Reading mutations in an antibody against a viral N-acetyltransferase domain

The surface this binder covers is built mainly from strands and their neighbouring loops, and it mixes charged side chains with aromatic ones. It belongs to an N-acetyltransferase domain-containing protein from unclassified viruses.

Target sequence: MDRPPIHRLRRESNPHRPTLQNRVYVMVGDEVASEVEFDIALCDIAWVRTYAGHADRGYATLALADAVDWLRESGQCRSVSLFMWPQYGADYQRLYGFYRRLGFRPATRTERRKVWDRRPCRLVRDL

Starting antibody Fv: VH: EVQLQQSGAELVRPGALVKLSCKASGFTLKYHYMHWVKQRPEQGLELIGWIDADNGKTIYDPKFQDKASITADTSSNTAYLQLSSLTSEDTAVYYCARLEGRYQFYWGQGTTLTVSS VL: DIKMTQSPSSMSASLGESVTITCKASRDVFEFLSWYQQKPWKSPKTLIYYYNILEDGVPSRFSGSGSGQDYSLTISSLESDDTATYYCLQHFDDPPTFGSGTKLELK

The two are predicted to dock like this:
């Protein structure tokens, strides 16, 4: 049974280019627990990170869900994409499962084959 | 405004050990990676390695695995590069840099290290 | 590791001309490529990131292009201030790797 984490969402934009370098932070107290960087102008998630001590609390899910909501609110994107490749020792199948739970899927037969082969691939979600 | 302020030039003897510093301002180092880059006189840029300041994990280019030690002190917002068993091959400018994400790539001013017998 | 083959290693060009510098990666880097300008005794400065997005303050006569393994930096309407060494960097896969550099001199 998961208890709800105490957290606060914070949205941030580049003031000079408000549809680039868009960020969602999950805050726990004064600490950043997780963040998502994305570009509304590209309809694309740039990266997702959860910080030490905050793993497995659902914070990355919260951050990415709010980024998706923000992309939907913008009205500029029919779908959002991301490029999936594990970095810094991350597990491929765990990362894929994470994105799949948030509605991201390989959009073509070619991309589905890349997932089967554990290769770099692009995932897409309808907004 | 983001700045990476590096420590001053070093003149050291072969076989010595040196520790170079890189103080970040304008961002919280704990939430970022810090890279170290070597450039010998009139040569190209070589990545030494980087640290995830959040958890202290380091990754090194194999050429530098036995030469370099990268650390970070989040309380002082400062990253460090330690170089051991110095030789003339280590004479170079050393840069700290934040080379992560899609944007926001920043470089320190460089620290000149001269290894002279 | 992904190897970056940058060419040419050096070039000379006249004011007002256009030049193109290329980087070829040993594997697809999926547009995770940036370009830097370095003048003697100075740290590198970012020109372009994510293959074609200019850094704030960089003149529009600089442009990036490419996909997959093949990327280019084009400098149009060359000015004397463009004398520098130019580097590409891939940051798709660990470790990030630099091109060997292109030294540009104005005639």
């Amino acid at each position: 049974m998961d208890r709800p984490p105490i957290h606060r969402l914070r949205r941030e934009s580049n003031p000079h280019r408000p549809t680039l370098q868009n960020r969602v932070y999950v805050m726990v107290g004064d600490e950043v627990a997780s963040e998502v960087e994305f570009d509304i102008a590209l309809c694309d998630i740039a990266w997702v990170r959860t910080y030490a001590g905050h793993a497995d609390r659902g914070y990355a899910t919260l951050a990415l869900a709010d980024a998706v909501d923000w992309l939907r609110e913008s009205g500029q994107c029919r779908s959002v994409s991301l490029f999936m490749w594990p970095q810094y020792g991350a597990d491929y199948q765990r990362l894929y499962g994470f994105y799949r739970r948030l509605g991201f899927r390989p959009a073509t037969r070619t991309e589905r084959r890349k997932v089967w082969d554990r290769r770099p691939c692009r995932l897409v979600r309808d907004l | 405004e983001v700045q990476l302020q590096q420590s001053g030039a070093e003149l050291v003897r072969p076989g010595a050990l040196v520790k170079l510093s890189c103080k970040a301002s304008g961002f919280t180092l704990k939430y970022h990676y810090m890279h170290w880059v070597k450039q010998r006189p009139e040569q190209g840029l070589e990545l030494i390695g980087w640290i995830d300041a959040d958890n202290g994990k380091t990754i090194y280019d194999p050429k530098f695995q036995d030469k370099a030690s990268i650390t970070a002190d989040t309380s002082s917002n400062t990253a460090y590069l330690q170089l051991s068993s110095l030789t003339s091959e280590d004479t170079a400018v050393y840069y700290c840099a934040r080379l992560e994400g899609r944007y926001q790539f920043y470089w320190g001013q460089g620290t000149t290290l001269t290894v002279s017998s | 590791d992904i190897k970056m083959t940058q060419s040419p290693s050096s070039m000379s060009a006249s004011l007002g001309e256009s030049v193109t510098i290329t980087c070829k990666a040993s594997r697809d880097v999926f547009e995770f490529l940036s370009w830097y300008q370095q003048k003697p005794w100075k740290s590198p400065k970012t020109l372009i990131y994510y293959y074609n997005i200019l850094e704030d303050g960089v003149p529009s006569r600089f442009s990036g292009s490419g996909s997959g393994q093949d990327y280019s930096l084009t400098i149009s309407s060359l000015e004397s201030d463009d004398t520098a060494t130019y580097y590409c960097l891939q940051h798709f896969d660990d470790p990030p790797t630099f091109g060997s550099g292109t030294k540009l001199e104005l005639k």

Numbering runs sequentially along each chain and follows no antibody scheme. Every structure and every effect on binding here is computed, not measured. Each mutant is made from and compared with the template, the best design so far.

Problem: Predict the direction in which heavy-chain Y33V shifts affinity for the target.

Solution: Downward; predicted affinity drops. Valine replaces an aromatic ring in CDR-H1, but neither the starting design nor the mutant has a reliable pose, so contacts cannot explain the loss.

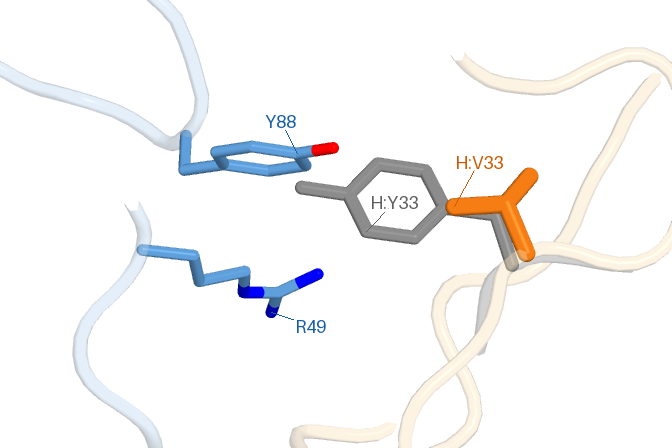
Heavy-chain Y33V, with the old side chain gray, the new one orange, and target R49 and Y88 blue. Dashes in these pictures mark polar contacts in a single prediction; the text goes by what most predictions agree on, which may be fewer bonds.

Problem: Does heavy-chain R102P strengthen the binder's hold on the target?

Solution: No, modelled binding gets weaker. Proline removes a charge and restricts the CDR-H3 backbone, though the pose is too uncertain to blame either effect.

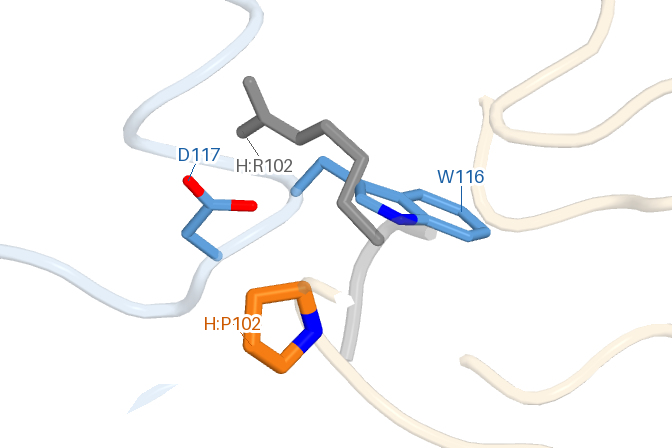
Heavy-chain R102P with target W116 and D117, the old binder laid onto the new pose.

Problem: Would heavy-chain R102I be a step backward?

Solution: Yes, predicted binding worsens. Both nonpolar replacements fall short of arginine, hinting that its charge or reach helps, but there is no dependable pose to check.

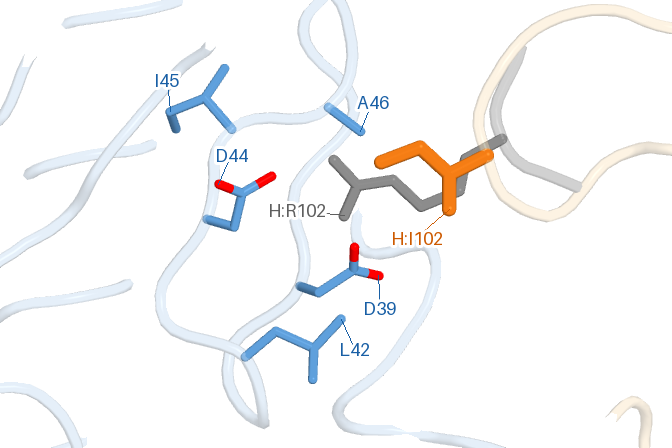
Heavy-chain R102I with target D39, L42, D44 and A46.

Problem: Which way does affinity move with heavy-chain K30R/N55H and light-chain D93E?

Solution: Downward, by prediction. These fairly mild changes span CDR-H1, H2 and L3. The binder's placement remains unresolved, and their effects cannot be separated.

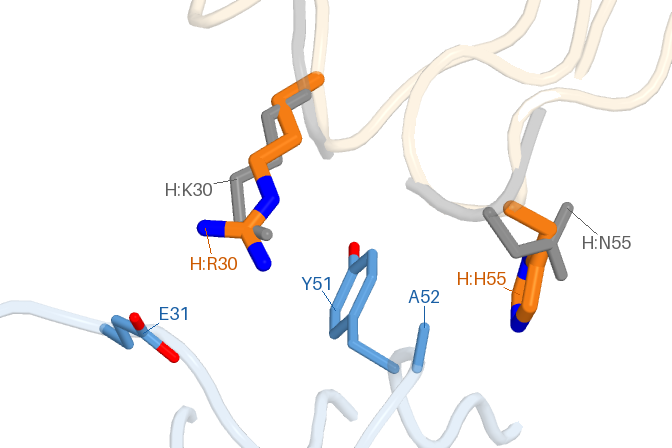
Heavy-chain K30R/N55H with target E31, Y51 and A52.

Problem: Do heavy-chain D54H/R102Y and light-chain Y50F tighten binding?

Solution: No, binding is expected to weaken. Rings replace charged groups in CDR-H2 and H3, and CDR-L2 loses a hydroxyl. Without a trustworthy pose, the cause stays open.

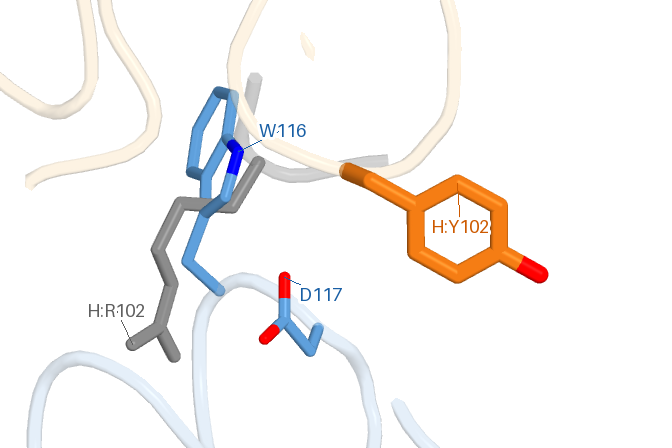
Heavy-chain R102Y with target W116 and D117, the old binder laid onto the new pose.

Problem: Would light-chain D94E set this binder back?

Solution: No, it is a predicted step forward and becomes the template. The model now places the binder with confidence, with E94 of CDR-L3 resting against target Y88. The charge is unchanged, so the extra methylene may supply useful reach.

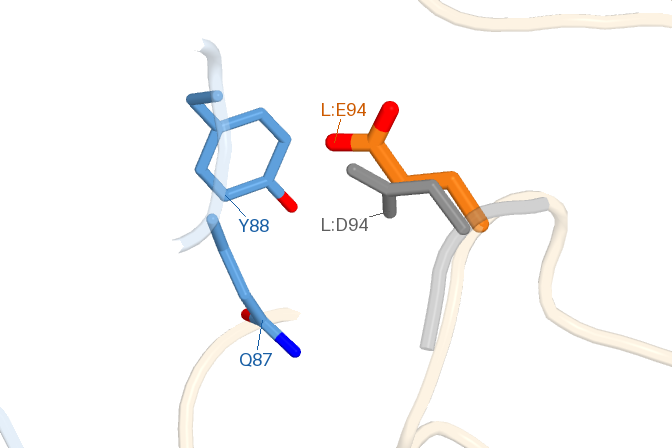
Light-chain D94E with target Q87 and Y88.

Problem: Predict how light-chain I53D/E55D shifts affinity.

Solution: Sharply downward in the model. In the template's CDR-L2, I53 grazes target R17, L20 and L42, and E55 grazes R17. The mutant has no reliable pose. Placing a carboxylate beside two leucines may be costly, although neither mutation is tested alone.

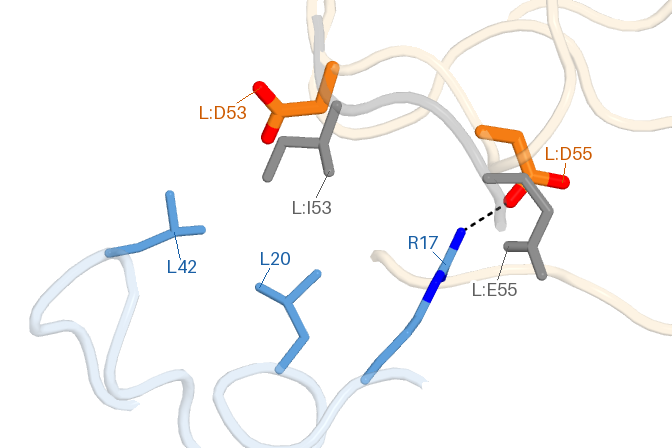
Light-chain I53D/E55D with target R17, L20 and L42.

Problem: Does light-chain E55A/E94K strengthen the hold?

Solution: Yes, predicted binding strengthens, and both mutations are kept. A55 still only brushes target R17, while K94 lies against target Y88 as glutamate did, suggesting that length matters more than charge there. Elsewhere, heavy-chain D54 gains a salt bridge to target R49, and light-chain D56 loses its packing against R17. Neither mutation can take sole credit.

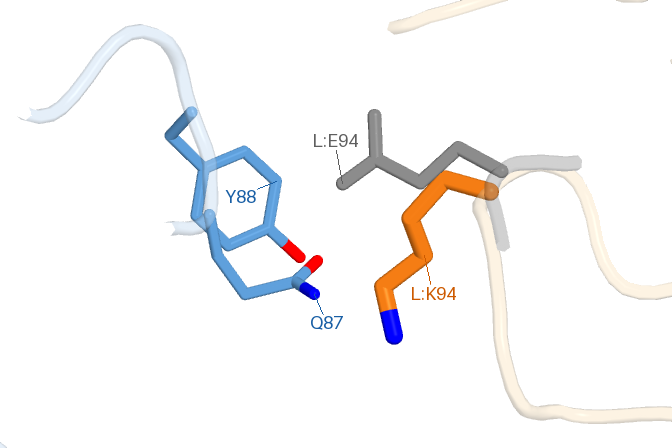
Light-chain E94K with target Q87 and Y88.

Problem: Would light-chain F30Y be a step backward?

Solution: No, computed binding improves, and Y30 joins the template. Either ring at this CDR-L1 position sits against target F83 and P120, while heavy-chain Y33 loses its packing with target Y88. These contacts do not explain the gain.

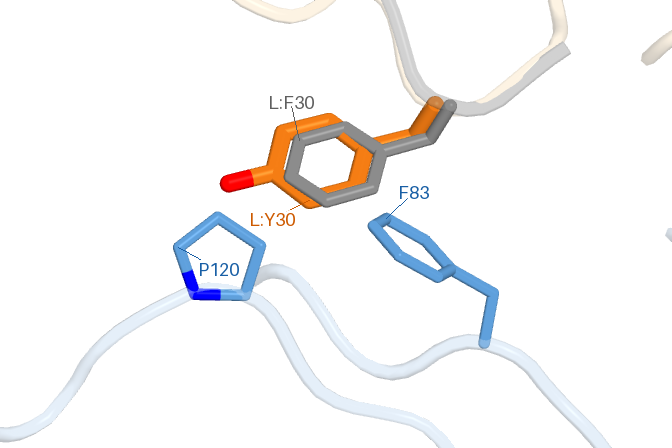
Light-chain F30Y with target F83 and P120.

Problem: In which direction does light-chain F32G move affinity?

Solution: Downward; predicted affinity falls. F32 in CDR-L1 leans on target F83, whereas glycine makes no lasting contact. Heavy-chain E100 gains a hydrogen bond to target Q21, apparently too little to offset the missing aromatic packing.

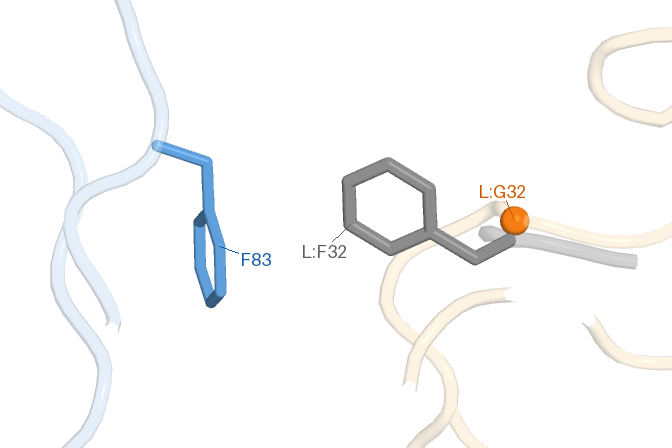
Light-chain F32G with target F83.

Problem: Do heavy-chain D54S and light-chain Y30S improve the binder's grip?

Solution: No, predicted binding is far weaker, and the pose becomes uncertain. In the template, D54 forms a salt bridge with target R49, lies against Y51 and A52, and hydrogen-bonds to the A52 backbone. Y30 covers target F83 and P120. Serine offers neither the charge nor the ring, so both patches probably suffer.

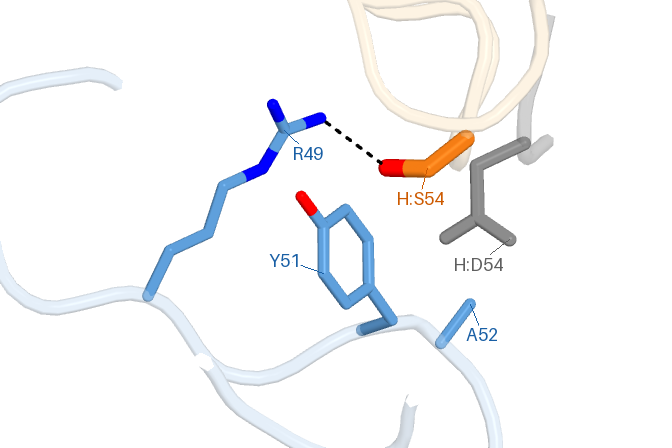
Heavy-chain D54S with target R49, Y51 and A52.

Problem: Would heavy-chain Y103R be a setback?

Solution: No, the prediction is more like standing still, and the template stays. Y103 in CDR-H3 packs against target Q21, E37 and D39, hydrogen-bonding to D39 and the Q21 backbone. Arginine instead forms salt bridges with target D39 and D44, which heavy-chain R102 gives up. One arginine seems merely to take over from the other, and new contacts from heavy-chain Y33 and E100 and light-chain D56 bring no net gain.

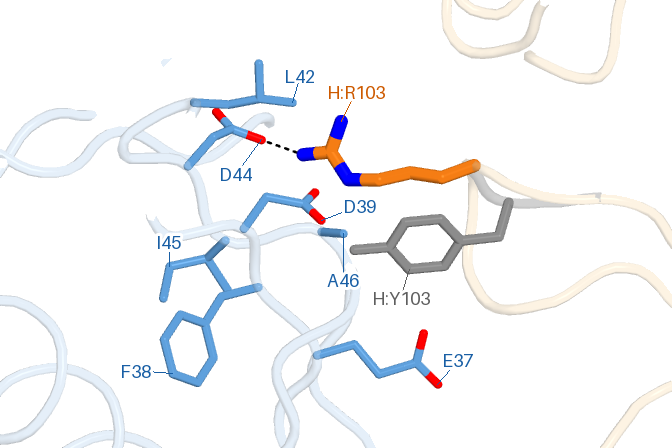
Heavy-chain Y103R with target E37, D39, L42 and D44.

Problem: Predict the shift in affinity from heavy-chain Y33S/R102G with light-chain D56S.

Solution: Steeply downward, by prediction, with no dependable pose left. Glycine removes the salt bridges from R102 to target D39 and D44 and its packing against A46. Y33 only skims target R49, and D56 target H16 and R17, so losing the arginine is a plausible but unproven main cause.

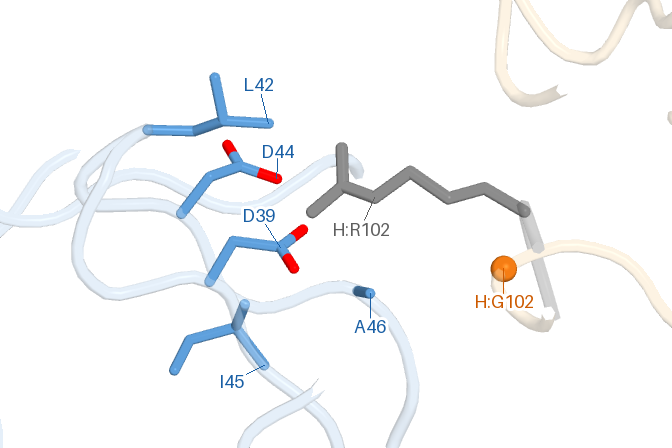
Heavy-chain R102G with target D39, D44 and A46, the mutant laid onto the template's pose.

Problem: Does heavy-chain Y103R with light-chain H91T/P95L strengthen binding?

Solution: Yes, predicted binding is far stronger, and all three mutations enter the template. R103 trades the tyrosine's contacts for salt bridges with target E35 and E37 and packing against W47, despite the like charge of target R23 nearby. Heavy-chain I59 loses its packing with target Y88, heavy-chain E100 its salt bridge to R23, and light-chain Y50 its packing with L42.

Neither CDR-L3 position contacts the target steadily, before or after. Yet Y103R alone was neutral on the same template, so one or both light-chain mutations matter. Perhaps they reshape the loops so that R103 reaches acids of its own without displacing R102.

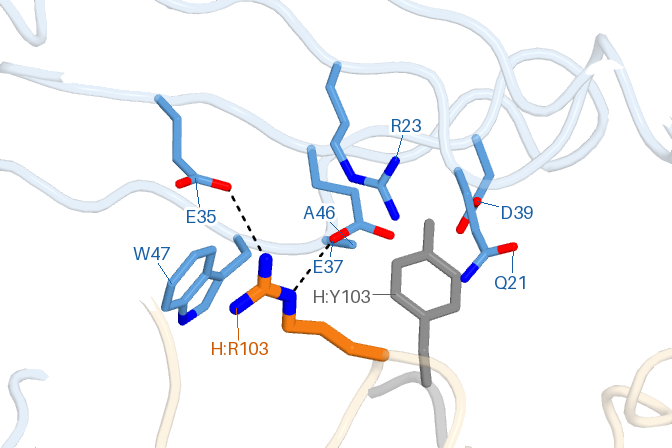
Heavy-chain Y103R with target R23, E35, E37 and W47.

Problem: Would heavy-chain M34L with light-chain Y51A be a step backward?

Solution: No, it is a computed step forward, and both are kept. These CDR-H1 and L2 positions make no stable target contact in either form, so the effect is probably indirect. The pose shifts: heavy-chain Y33 now packs against and hydrogen-bonds to target R49, and heavy-chain E100 regains its bridge to R23. Heavy-chain R102 lets go of target D39, D44 and A46.

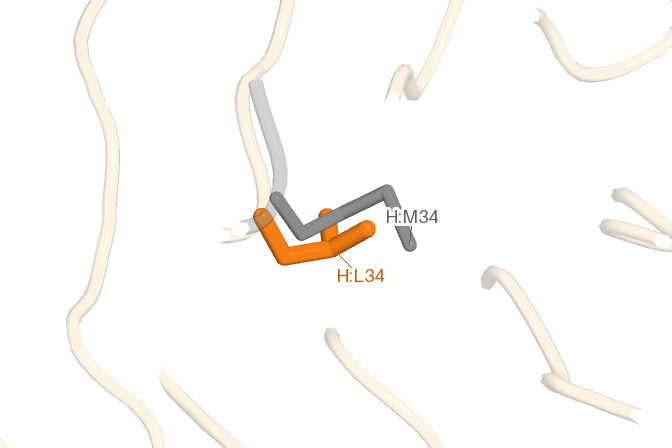
Heavy-chain M34L, with no target residue close enough to draw.

Problem: Which way do heavy-chain Y33L/G101F and light-chain F92Y shift affinity?

Solution: Far downward in the model. Y33 lay against target W47, R49 and Y88 and hydrogen-bonded to R49, while leucine only brushes Y88. Light-chain Y92 keeps target F83 and W85 but loses P120. F101 packs against target W47, which glycine scarcely reached, and may crowd out heavy-chain R102, which leaves W47 and Q87 for D39 and D44. Heavy-chain R103 also loses target Q21. The losses appear to outweigh the restored salt bridges, though no single mutation can be blamed.

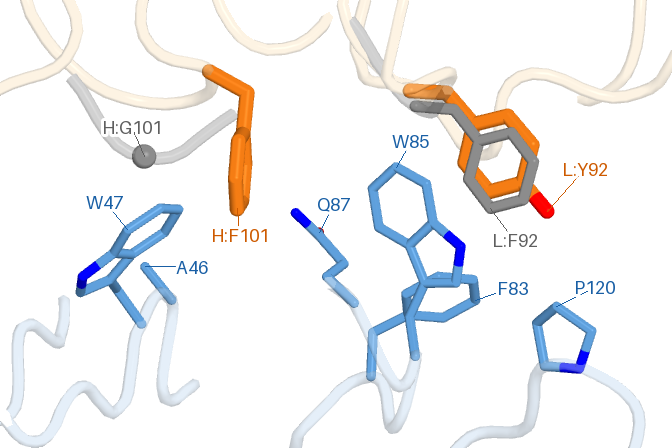
Light-chain F92Y and heavy-chain G101F with target W47, F83, W85 and P120.

The best design carries heavy-chain M34L/Y103R and light-chain F30Y/Y51A/E55A/H91T/D94K/P95L. Its modelled interface is confident, and its predicted binding is far better than the starting design's.

Final sequences: VH: EVQLQQSGAELVRPGALVKLSCKASGFTLKYHYLHWVKQRPEQGLELIGWIDADNGKTIYDPKFQDKASITADTSSNTAYLQLSSLTSEDTAVYYCARLEGRRQFYWGQGTTLTVSS VL: DIKMTQSPSSMSASLGESVTITCKASRDVYEFLSWYQQKPWKSPKTLIYYANILADGVPSRFSGSGSGQDYSLTISSLESDDTATYYCLQTFDKLPTFGSGTKLELK

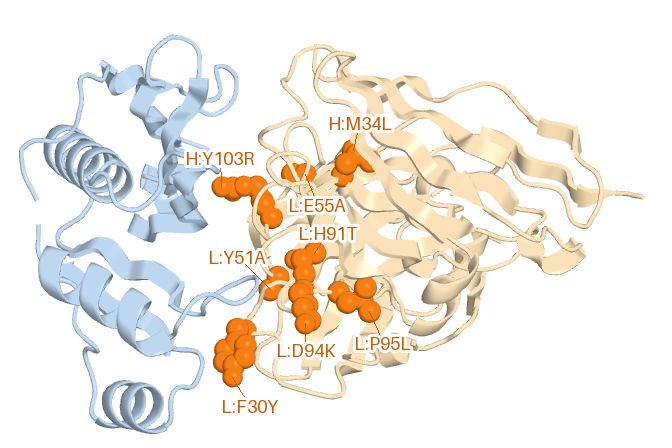
The final complex, with the target pale blue, the binder pale orange, and side chains that differ from the start as orange spheres.

On the heavy chain, the predictions favor charges matched to the target's. Acids D52 and D54 meet target R49, E100 meets target R23, and R103 pairs with target E37 and D39, though that arginine helped only alongside light-chain H91T/P95L. Large side chains surround these pairs: heavy-chain Y31 on target V32 and Y51, Y33 on target W47, R49 and Y88, W50 on target Y88, and R102 on target W47 and Q87.

On the light chain, they favor rings at 30, 32 and 92 over the target patch of F83, W85 and P120. Hydrophobic I53 suits target L42, while the backbone at light-chain 54 and 55 hydrogen-bonds to target R17.

The predictions argue against shrinking these interface rings or replacing heavy-chain R102. With less certainty, because the mutations came in combinations, they also discourage removing the acid at heavy-chain 54 or adding one at light-chain 53. Positions with no direct contact deserve attention too, since they may decide which partners the interface side chains can reach.